Nanobody substitutions against a Eubacteriales phosphotransferase system protein

The target is a phosphotransferase system protein from Eubacteriales, possibly a single domain of it.

Target sequence: MKKEIIKVELKNGLEATPAAMLVQVASTYDSKIYLQSEDGTVKVNAKSIMGMMSMGLLAGENVVVTAEGNDENAAVEGIAQYLSGKDPVK

Starting nanobody, numbered sequentially along the chain: EVQLQESGGGLVQAGGSLRLSCAASGSIFSILIMGWYRQAPGKQREVVAVITSGGETFYVDSVKGRFTISRDNAKNTVYLQMNSLKPEDTAVYYCNVLASRGGRFIEWGKGTLVTVSS

Co-folded model of the target and the binder:
Amino acid sequence: MKKEIIKVELKNGLEATPAAMLVQVASTYDSKIYLQSEDGTVKVNAKSIMGMMSMGLLAGENVVVTAEGNDENAAVEGIAQYLSGKDPVK
Amino acid sequence: EVQLQESGGGLVQAGGSLRLSCAASGSIFSILIMGWYRQAPGKQREVVAVITSGGETFYVDSVKGRFTISRDNAKNTVYLQMNSLKPEDTAVYYCNVLASRGGRFIEWGKGTLVTVSS
Repeated sequence: MKKEIIKVELKNGLEATPAAMLVQVASTYDSKIYLQSEDGTVKVNAKSIMGMMSMGLLAGENVVVTAEGNDENAAVEGIAQYLSGKDPVK
Repeated sequence: EVQLQESGGGLVQAGGSLRLSCAASGSIFSILIMGWYRQAPGKQREVVAVITSGGETFYVDSVKGRFTISRDNAKNTVYLQMNSLKPEDTAVYYCNVLASRGGRFIEWGKGTLVTVSS
């Protein structure tokens, strides 16, 4: 299992468009991937479109990313890169 | 190599309808997620609608109730039925897929222009 705390550096947080793209990024990996709010009140499957849309992370908030599988390290790195604003908007 | 071909864009009066299509061709084992995004001049690309292989759908609030996404898995094609069009729907519409061809990959179409006049 790979677990990291990642700061959301997307300009407007995890709004609908970046949430949809993050589901696609997560879905390129075989690992089981979850995002959880730092206070533990929300935990969603990173491959679920409705789950990710409901998460509502703001810019500057931390999220706990967990991945478990053969590509778990690559999965966490890919999620972290996206959340750090590596997507074309930034 | 996978290629996406959008069609169905054009000029339409406010209140009118258009149906966009996007066909995926090439070496594809399966398509997992299909979606439509749009970009108006001077704005960032935004999600319009997404549909999963299991049939789960998502719509951005501004199009909910007016637009319907659907897919035909036998043809590897996604559709966007756009009803009650408004001038603010004017944009280049891009289709996008998450597909598998041994590994999984994301591919974008070249876009089709939709212009809604008042």

All structures here come from models, and all effects on binding are predictions drawn from those models rather than measurements.

Trial 1. Thr57→Ile, in the binder's CDR2, is predicted to strengthen binding greatly. Threonine only grazes target Met50, and isoleucine does no more, so the residue's own contacts do not explain the gain. The visible change is next door, where binder Glu56 picks up hydrogen bonds to target Ser48 and the backbone of Ile49. The effect may therefore be indirect, with isoleucine settling CDR2 in a way that presents Glu56 better. This variant becomes the parent, the design on which further substitutions are made.

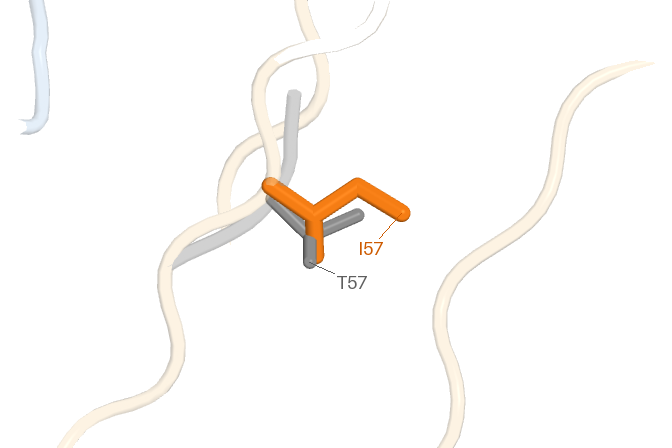
Thr57→Ile, with the old side chain in gray and the new one in orange; target residues, blue in the close-ups, are too distant to be drawn here. The close-ups each come from a single predicted structure, whose polar contacts are dashed; the text follows the consensus of the predictions, so the two can differ.

Trial 2. Ile33→Val, in CDR1, is predicted to weaken binding. Both side chains rest against target Gln24, in the helix that also carries Ser27 and Thr28. Valine keeps the branched, nonpolar character of isoleucine but is a carbon shorter, so it probably fills the space beside the helix less well. The parent keeps Ile33.

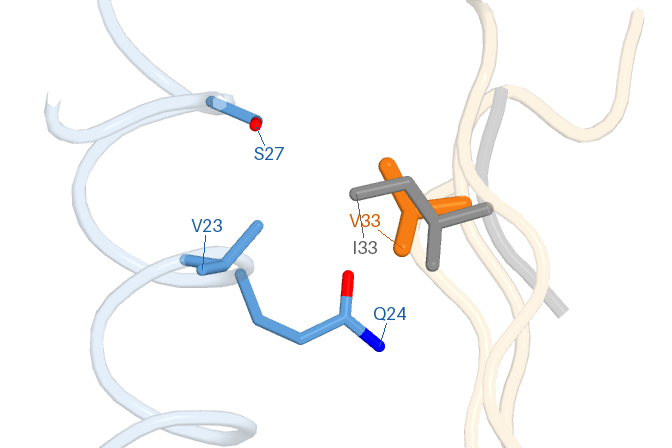
Ile33→Val beside target Val23, Gln24 and Ser27.

Trial 3. Thr52→Gln, in CDR2, is predicted to strengthen binding. The short threonine hardly reaches target Ile49. Glutamine lies against that residue and hydrogen bonds to the backbone of target Lys47 and Ile49, where a loop leads into a helix, while binder Glu56 gives up its own packing against Ile49. The likely advantage is reach, since a longer, flexible side chain can cross a gap that threonine leaves open. Gln52 joins Ile57 in the parent.

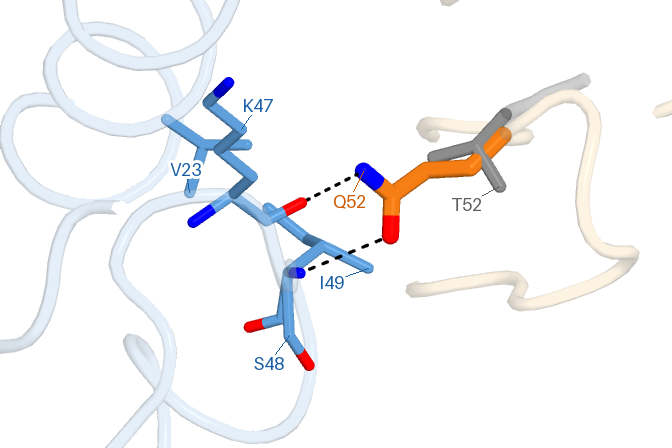
Thr52→Gln with target Val23, Lys47, Ser48 and Ile49.

Trial 4. Leu98→Tyr, in CDR3, is predicted to weaken binding severely. In the parent, leucine sits against target Ser27 and Thr28 at the end of their helix. With tyrosine, the model finds no reliable arrangement of the complex, so there are no new contacts to interpret. One plausible reading is that the site suits a compact aliphatic side chain and cannot accommodate a long, rigid ring. Leu98 stays.

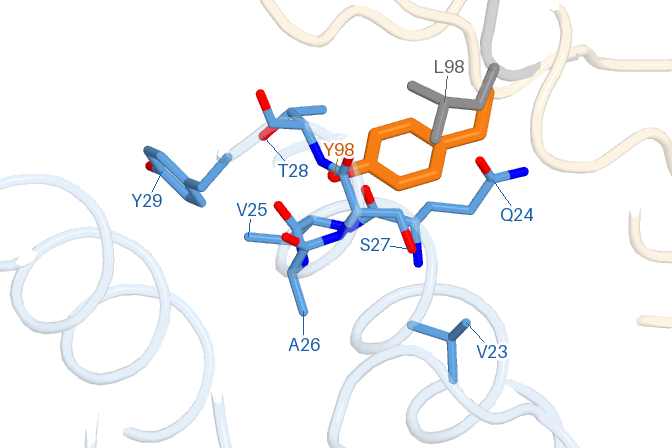
Leu98→Tyr, overlaid on the parent's pose, with target residues Val23 through Tyr29.

Trial 5. With Phe58→Leu, in CDR2, binding is predicted to weaken. Phenylalanine spreads across a hydrophobic patch made of target Ala16, Ile49, Met50 and Met53. Leucine still meets Ile49 and Met53 but loses Ala16 and Met50, and a new contact between binder Ile106 and target Val89 does not make up the difference. The patch seems to need the broad face of the ring, a surface that methionine side chains commonly favor. The parent retains Phe58.

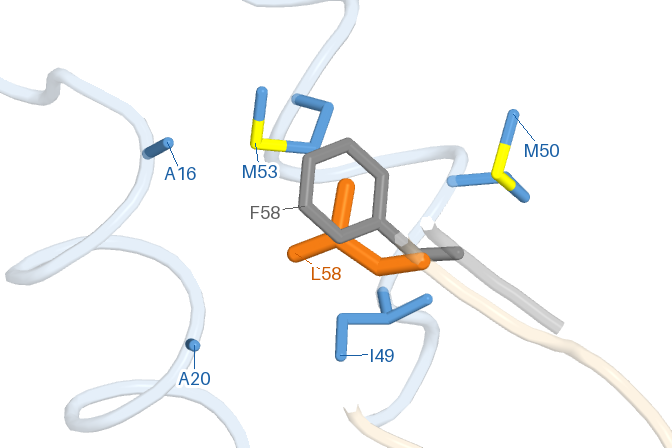
Phe58→Leu among target Ala16, Ala20, Ile49, Met50 and Met53.

Trial 6. Gln52→Met leaves predicted binding essentially unchanged. Methionine cannot make glutamine's hydrogen bonds to the backbone of target Lys47 and Ile49. It does keep the contact with Ile49 and adds one with target Val23, and binder Glu56 again leans on Ile49. Nonpolar contact apparently compensates for the lost polar bonds, which supports the idea that length matters more than polarity at this position. With nothing gained, Gln52 remains.

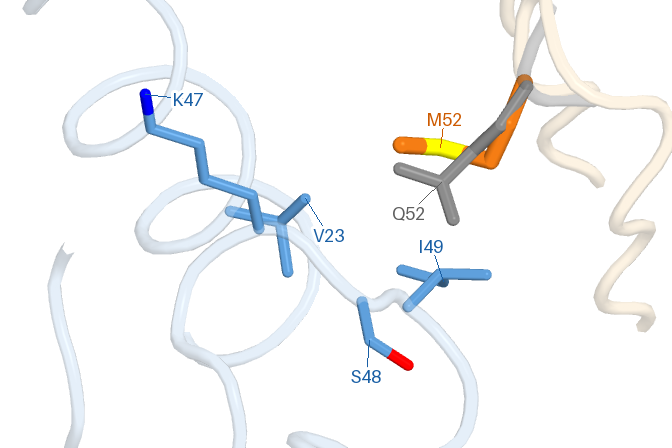
Gln52→Met with target Val23, Lys47, Ser48 and Ile49.

Trial 7. Arg104→Lys, in CDR3, has no clear effect on predicted binding. Arginine forms a salt bridge with target Asp30, lies against Thr28 and hydrogen bonds to the backbone of Ser27 and Tyr29, but it also brings its positive charge near target Lys47. Lysine preserves the salt bridge, the Thr28 contact and the bond to Ser27. It loses the bond to Tyr29 and avoids the close approach to Lys47, so a small loss and a small relief may cancel. The parent keeps Arg104.

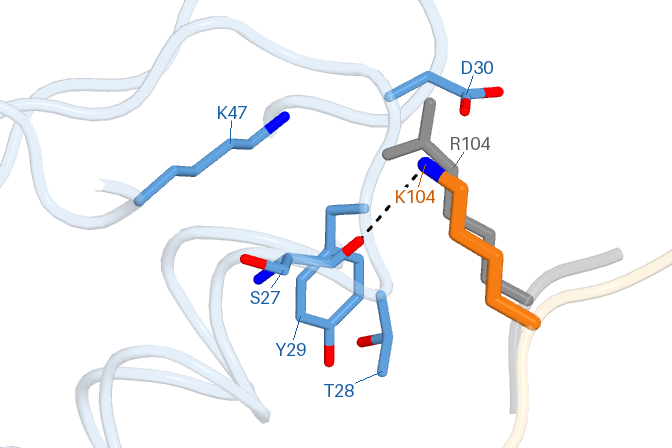
Arg104→Lys near target Ser27, Thr28, Tyr29, Asp30 and Lys47.

Trial 8. Val50→Asp, in CDR2, is predicted to weaken binding sharply. Valine makes a nonpolar contact with target Ile49, and the aspartate variant cannot be placed on the target with any certainty. Although the two side chains are similar in size, a carboxylate pressed against isoleucine would have to shed water without finding a partner for its charge. That cost is the likely problem, and Val50 is retained.

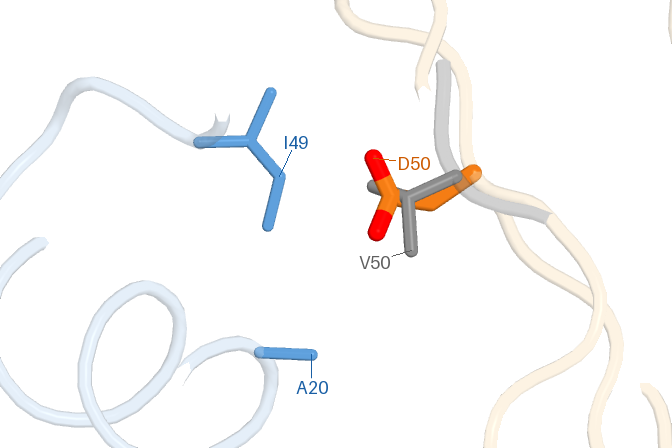
Val50→Asp, superimposed on the parent's pose, beside target Ala20 and Ile49.

Trial 9. Val97→Ala, in CDR3, is predicted to make little difference to binding. Valine and alanine alike only brush target Gln24. Trimming this side chain thus removes almost nothing from the interface, and the position appears to contribute little directly. The parent continues with Val97.

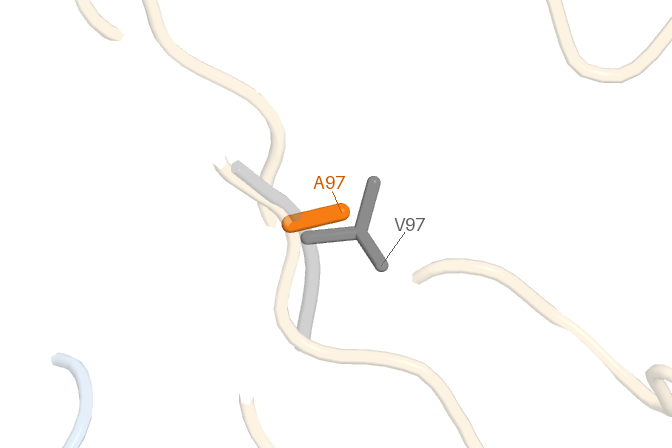
Val97→Ala, with no target residue near enough to be drawn.

Trial 10. For Leu98→His, the prediction is much weaker binding. Histidine keeps leucine's contacts with target Ser27 and Thr28 and even adds a hydrogen bond to the Ser27 backbone, so the contacts alone do not account for the loss. A flat, polar ring may fit the helix surface less closely than leucine does, and one new bond may not repay the cost of taking that ring out of water. Leu98 is kept.

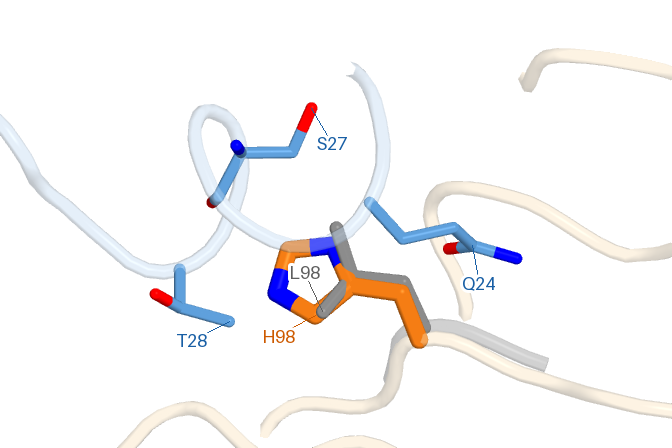
Leu98→His against target Gln24, Ser27 and Thr28.

Trial 11. Asn96→Leu, at the base of CDR3, is predicted to weaken binding drastically. Asparagine hydrogen bonds to target Gln24, whereas the leucine variant yields no dependable model of the complex. Leucine has roughly the shape of asparagine but can neither donate nor accept a side-chain hydrogen bond. The substitution probably leaves the amide of Gln24 short of a partner within the interface. Asn96 stays in the parent.

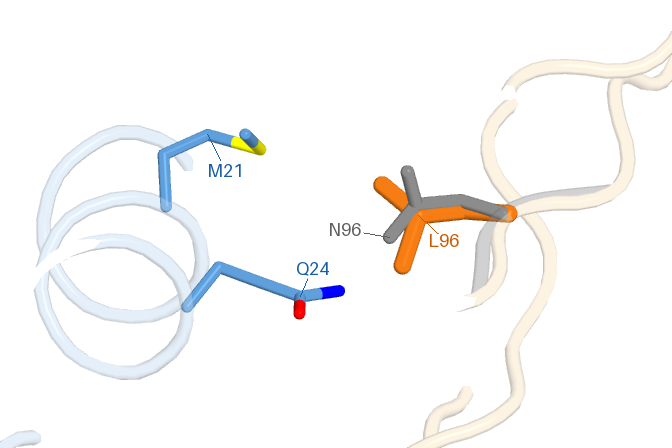
Asn96→Leu, placed on the parent's pose, with target Met21 and Gln24.

Trial 12. Leu98→Gln is predicted to weaken binding by a wide margin. Glutamine hydrogen bonds to both the side chain and the backbone of target Gln24 and still touches Ser27, but it loses leucine's contact with Thr28. Since glutamine is flexible and has no ring, ring bulk cannot be the whole difficulty at this position. As with histidine, added hydrogen bonds seem a poor exchange for leucine's nonpolar fit. The parent is unchanged.

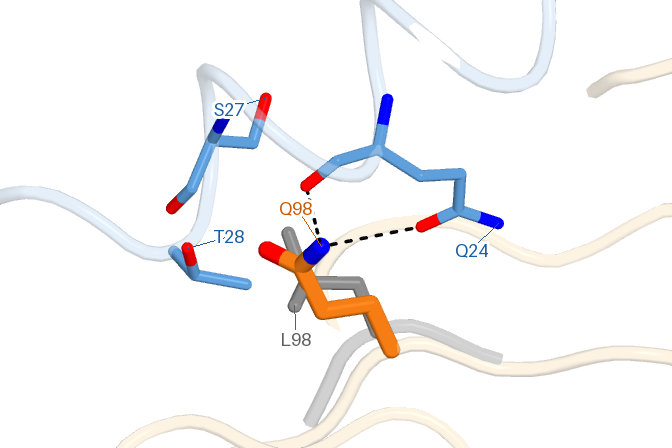
Leu98→Gln with target Gln24, Ser27 and Thr28.

Trial 13. Phe58→Val is predicted to weaken binding. Valine remains in touch with target Ile49, Met50 and Met53 but no longer reaches Ala16. Leucine also lost Ala16, so both aliphatic replacements cover less of the patch than the ring does. Hydrophobicity alone appears insufficient here without the size to span the patch, and Phe58 stays.

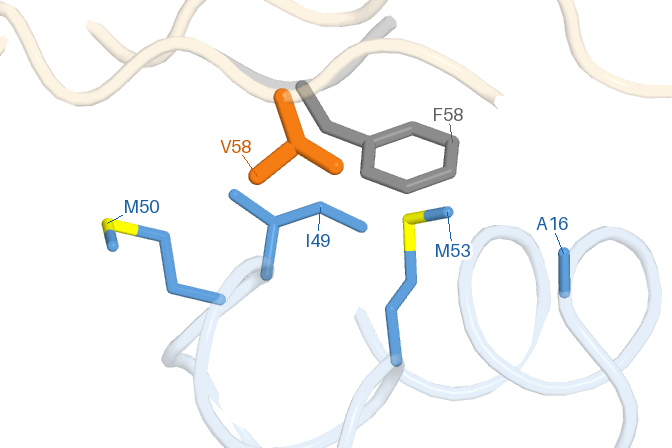
Phe58→Val facing target Ala16, Ile49, Met50 and Met53.

Trial 14. With Ile33→Trp, predicted binding weakens. Tryptophan extends beyond isoleucine's contact with target Gln24 to reach Ala20, Val23 and Ile49. Its neighbors adjust: binder Tyr37 gains a hydrogen bond to Gln24 and binder Glu56 gains contact with Ile49, while binder Val50 loses its hold on Ile49. The wider set of contacts does not by itself explain a loss, but the large ring may be prying apart a fit that was already close. Taken with valine, this suggests that a medium-sized side chain suits the position, and Ile33 is retained.

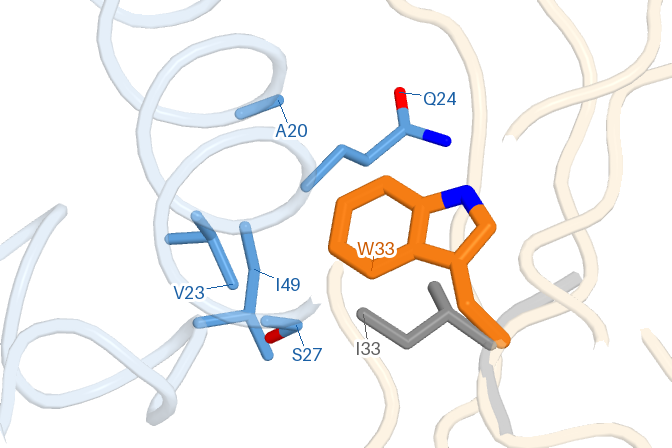
Ile33→Trp among target Ala20, Val23, Gln24, Ser27 and Ile49.

Trial 15. Arg104→Tyr is predicted to leave binding about where it was. Tyrosine keeps only the contact with target Thr28. The salt bridge to Asp30 and the hydrogen bonds to the backbone of Ser27 and Tyr29 disappear, as does the like-charge approach to target Lys47. Arginine's polar network therefore seems to be worth little on balance, perhaps because water competes well for those partners. What arginine, lysine and tyrosine share is the contact with Thr28. Arg104 remains in the parent.

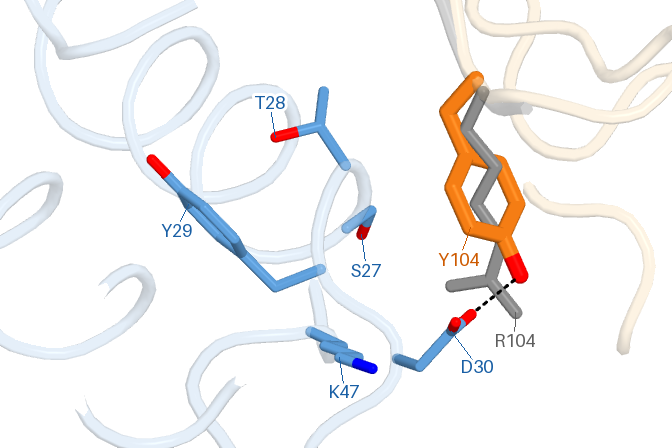
Arg104→Tyr near target Ser27, Thr28, Tyr29, Asp30 and Lys47.

Trial 16. Leu98→Phe is predicted to weaken binding severely. In place of leucine's fit against target Ser27 and Thr28, the model offers no trustworthy binding arrangement, just as with tyrosine. Phenylalanine lacks tyrosine's hydroxyl and is fully nonpolar, so the ring itself is the likely obstacle. Together with histidine and glutamine, this points to a site that needs both the shape and the nonpolar character of leucine. Leu98 stays.

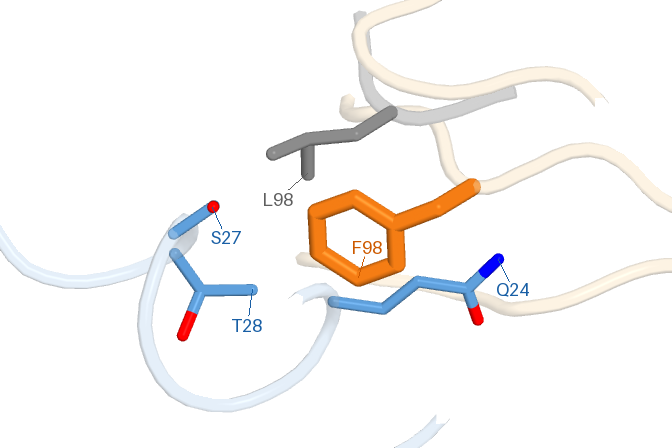
Leu98→Phe, overlaid on the parent's pose, with target Gln24, Ser27 and Thr28.

Trial 17. Ile106→Val, in CDR3, produces no appreciable change in predicted binding. Isoleucine touches target Gln24 and Thr28, while valine keeps only Gln24, and binder Ile33 also slips out of contact with Gln24. That these losses cost so little suggests that isoleucine's nonpolar packing here is not a major support of the interface. The parent keeps Ile106.

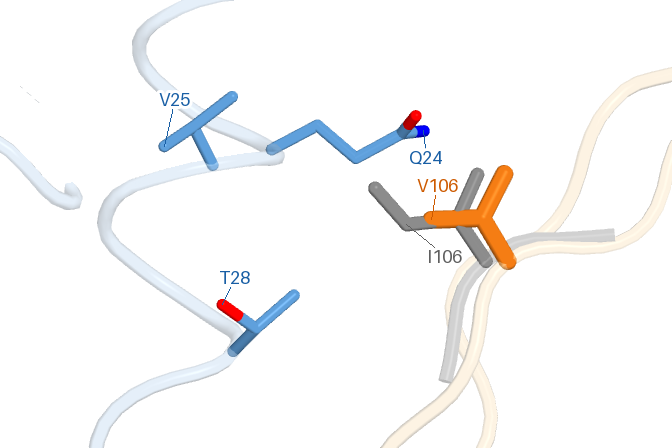
Ile106→Val beside target Gln24, Val25 and Thr28.

Trial 18. Ile106→Arg is predicted to strengthen binding. Arginine gives up isoleucine's contact with target Thr28, hydrogen bonds to Gln24 and reaches the target's C-terminal loop, where it forms a salt bridge with Asp87 and lies against Val89. Elsewhere, binder Leu98 gains contact with Gln24 and binder Glu56 loses its packing against target Met50. Arginine's length and charge probably let it use partners that the short, nonpolar isoleucine and valine could not. Arg106 is carried into the parent.

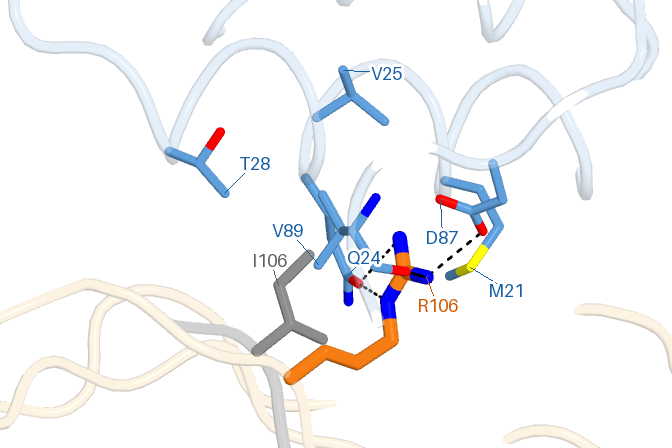
Ile106→Arg with target Met21, Gln24, Val25, Thr28, Asp87 and Val89.

Trial 19. Leu32→Lys, in CDR1, is predicted to be roughly neutral for binding. Leucine only skims target Ser27, and lysine makes no persistent contact with the target. The position seems to lie at the margin of the interface, where a charged side chain can stay in water at little cost. Leu32 is kept.

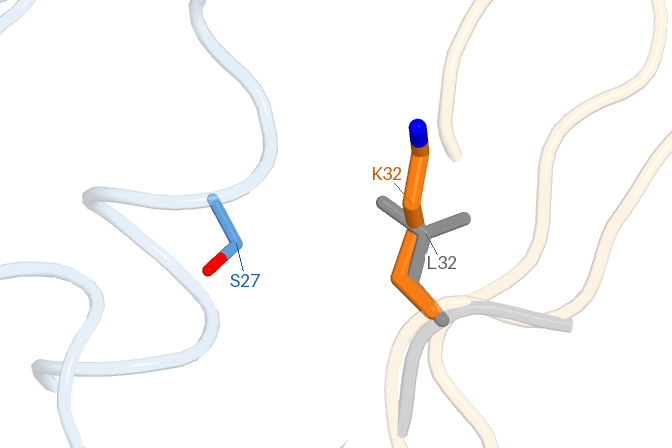
Leu32→Lys near target Ser27.

The best design overall is the parent that emerges from trial 18, carrying Thr52→Gln/Thr57→Ile/Ile106→Arg. It is predicted to bind much more strongly than the starting nanobody, and its interface is modelled with confidence.

Final sequence: EVQLQESGGGLVQAGGSLRLSCAASGSIFSILIMGWYRQAPGKQREVVAVIQSGGEIFYVDSVKGRFTISRDNAKNTVYLQMNSLKPEDTAVYYCNVLASRGGRFREWGKGTLVTVSS

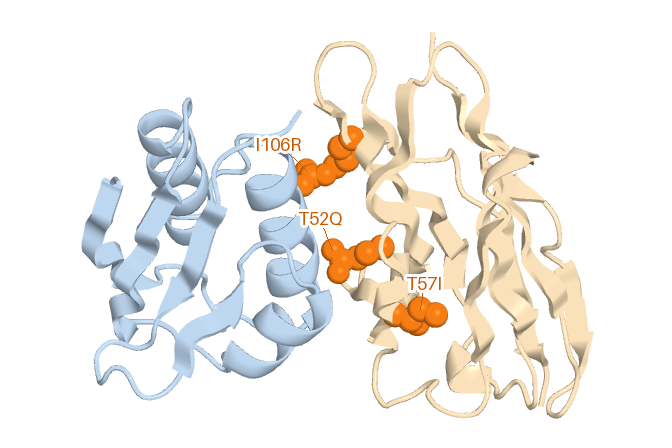
The whole final complex, with the target in pale blue, the binder in pale orange and the side chains that differ from the start as orange spheres.

Against this target, the predictions favor close nonpolar fit supported by a few well-placed polar groups. The hydrophobic patch of target Ala16, Ile49, Met50 and Met53 is best covered by a broad aromatic side chain at binder position 58, with a small nonpolar residue at 50 against Ile49. Binder position 52 benefits from a long side chain, either glutamine or methionine. Isoleucine is strongly preferred to threonine at 57, possibly because it helps binder Glu56 bond to target Ser48 and the Ile49 backbone. The binder's framework also takes part, with Tyr37 against target Met21 and Val47 against Ala16, Thr17 and Ala20, though neither was varied.

Along the helix bearing target Gln24, Ser27 and Thr28, the predictions favor leucine at binder position 98, a medium-sized isoleucine at 33 and a hydrogen-bonding asparagine at 96. At 106 they favor arginine, which links Gln24 to target Asp87 and Val89. Binder positions 32, 97 and 104 tolerate the replacements tried, even when that means losing the salt bridge to target Asp30.

The changes to avoid, according to the models, are rings or polar side chains at binder position 98, a negative charge at 50, a nonpolar replacement at 96, smaller aliphatic residues at 58, and shrinking or greatly enlarging residue 33. Extra contacts and hydrogen bonds are not enough in themselves, and appear to help only where the side chain also suits the size and polarity of its site.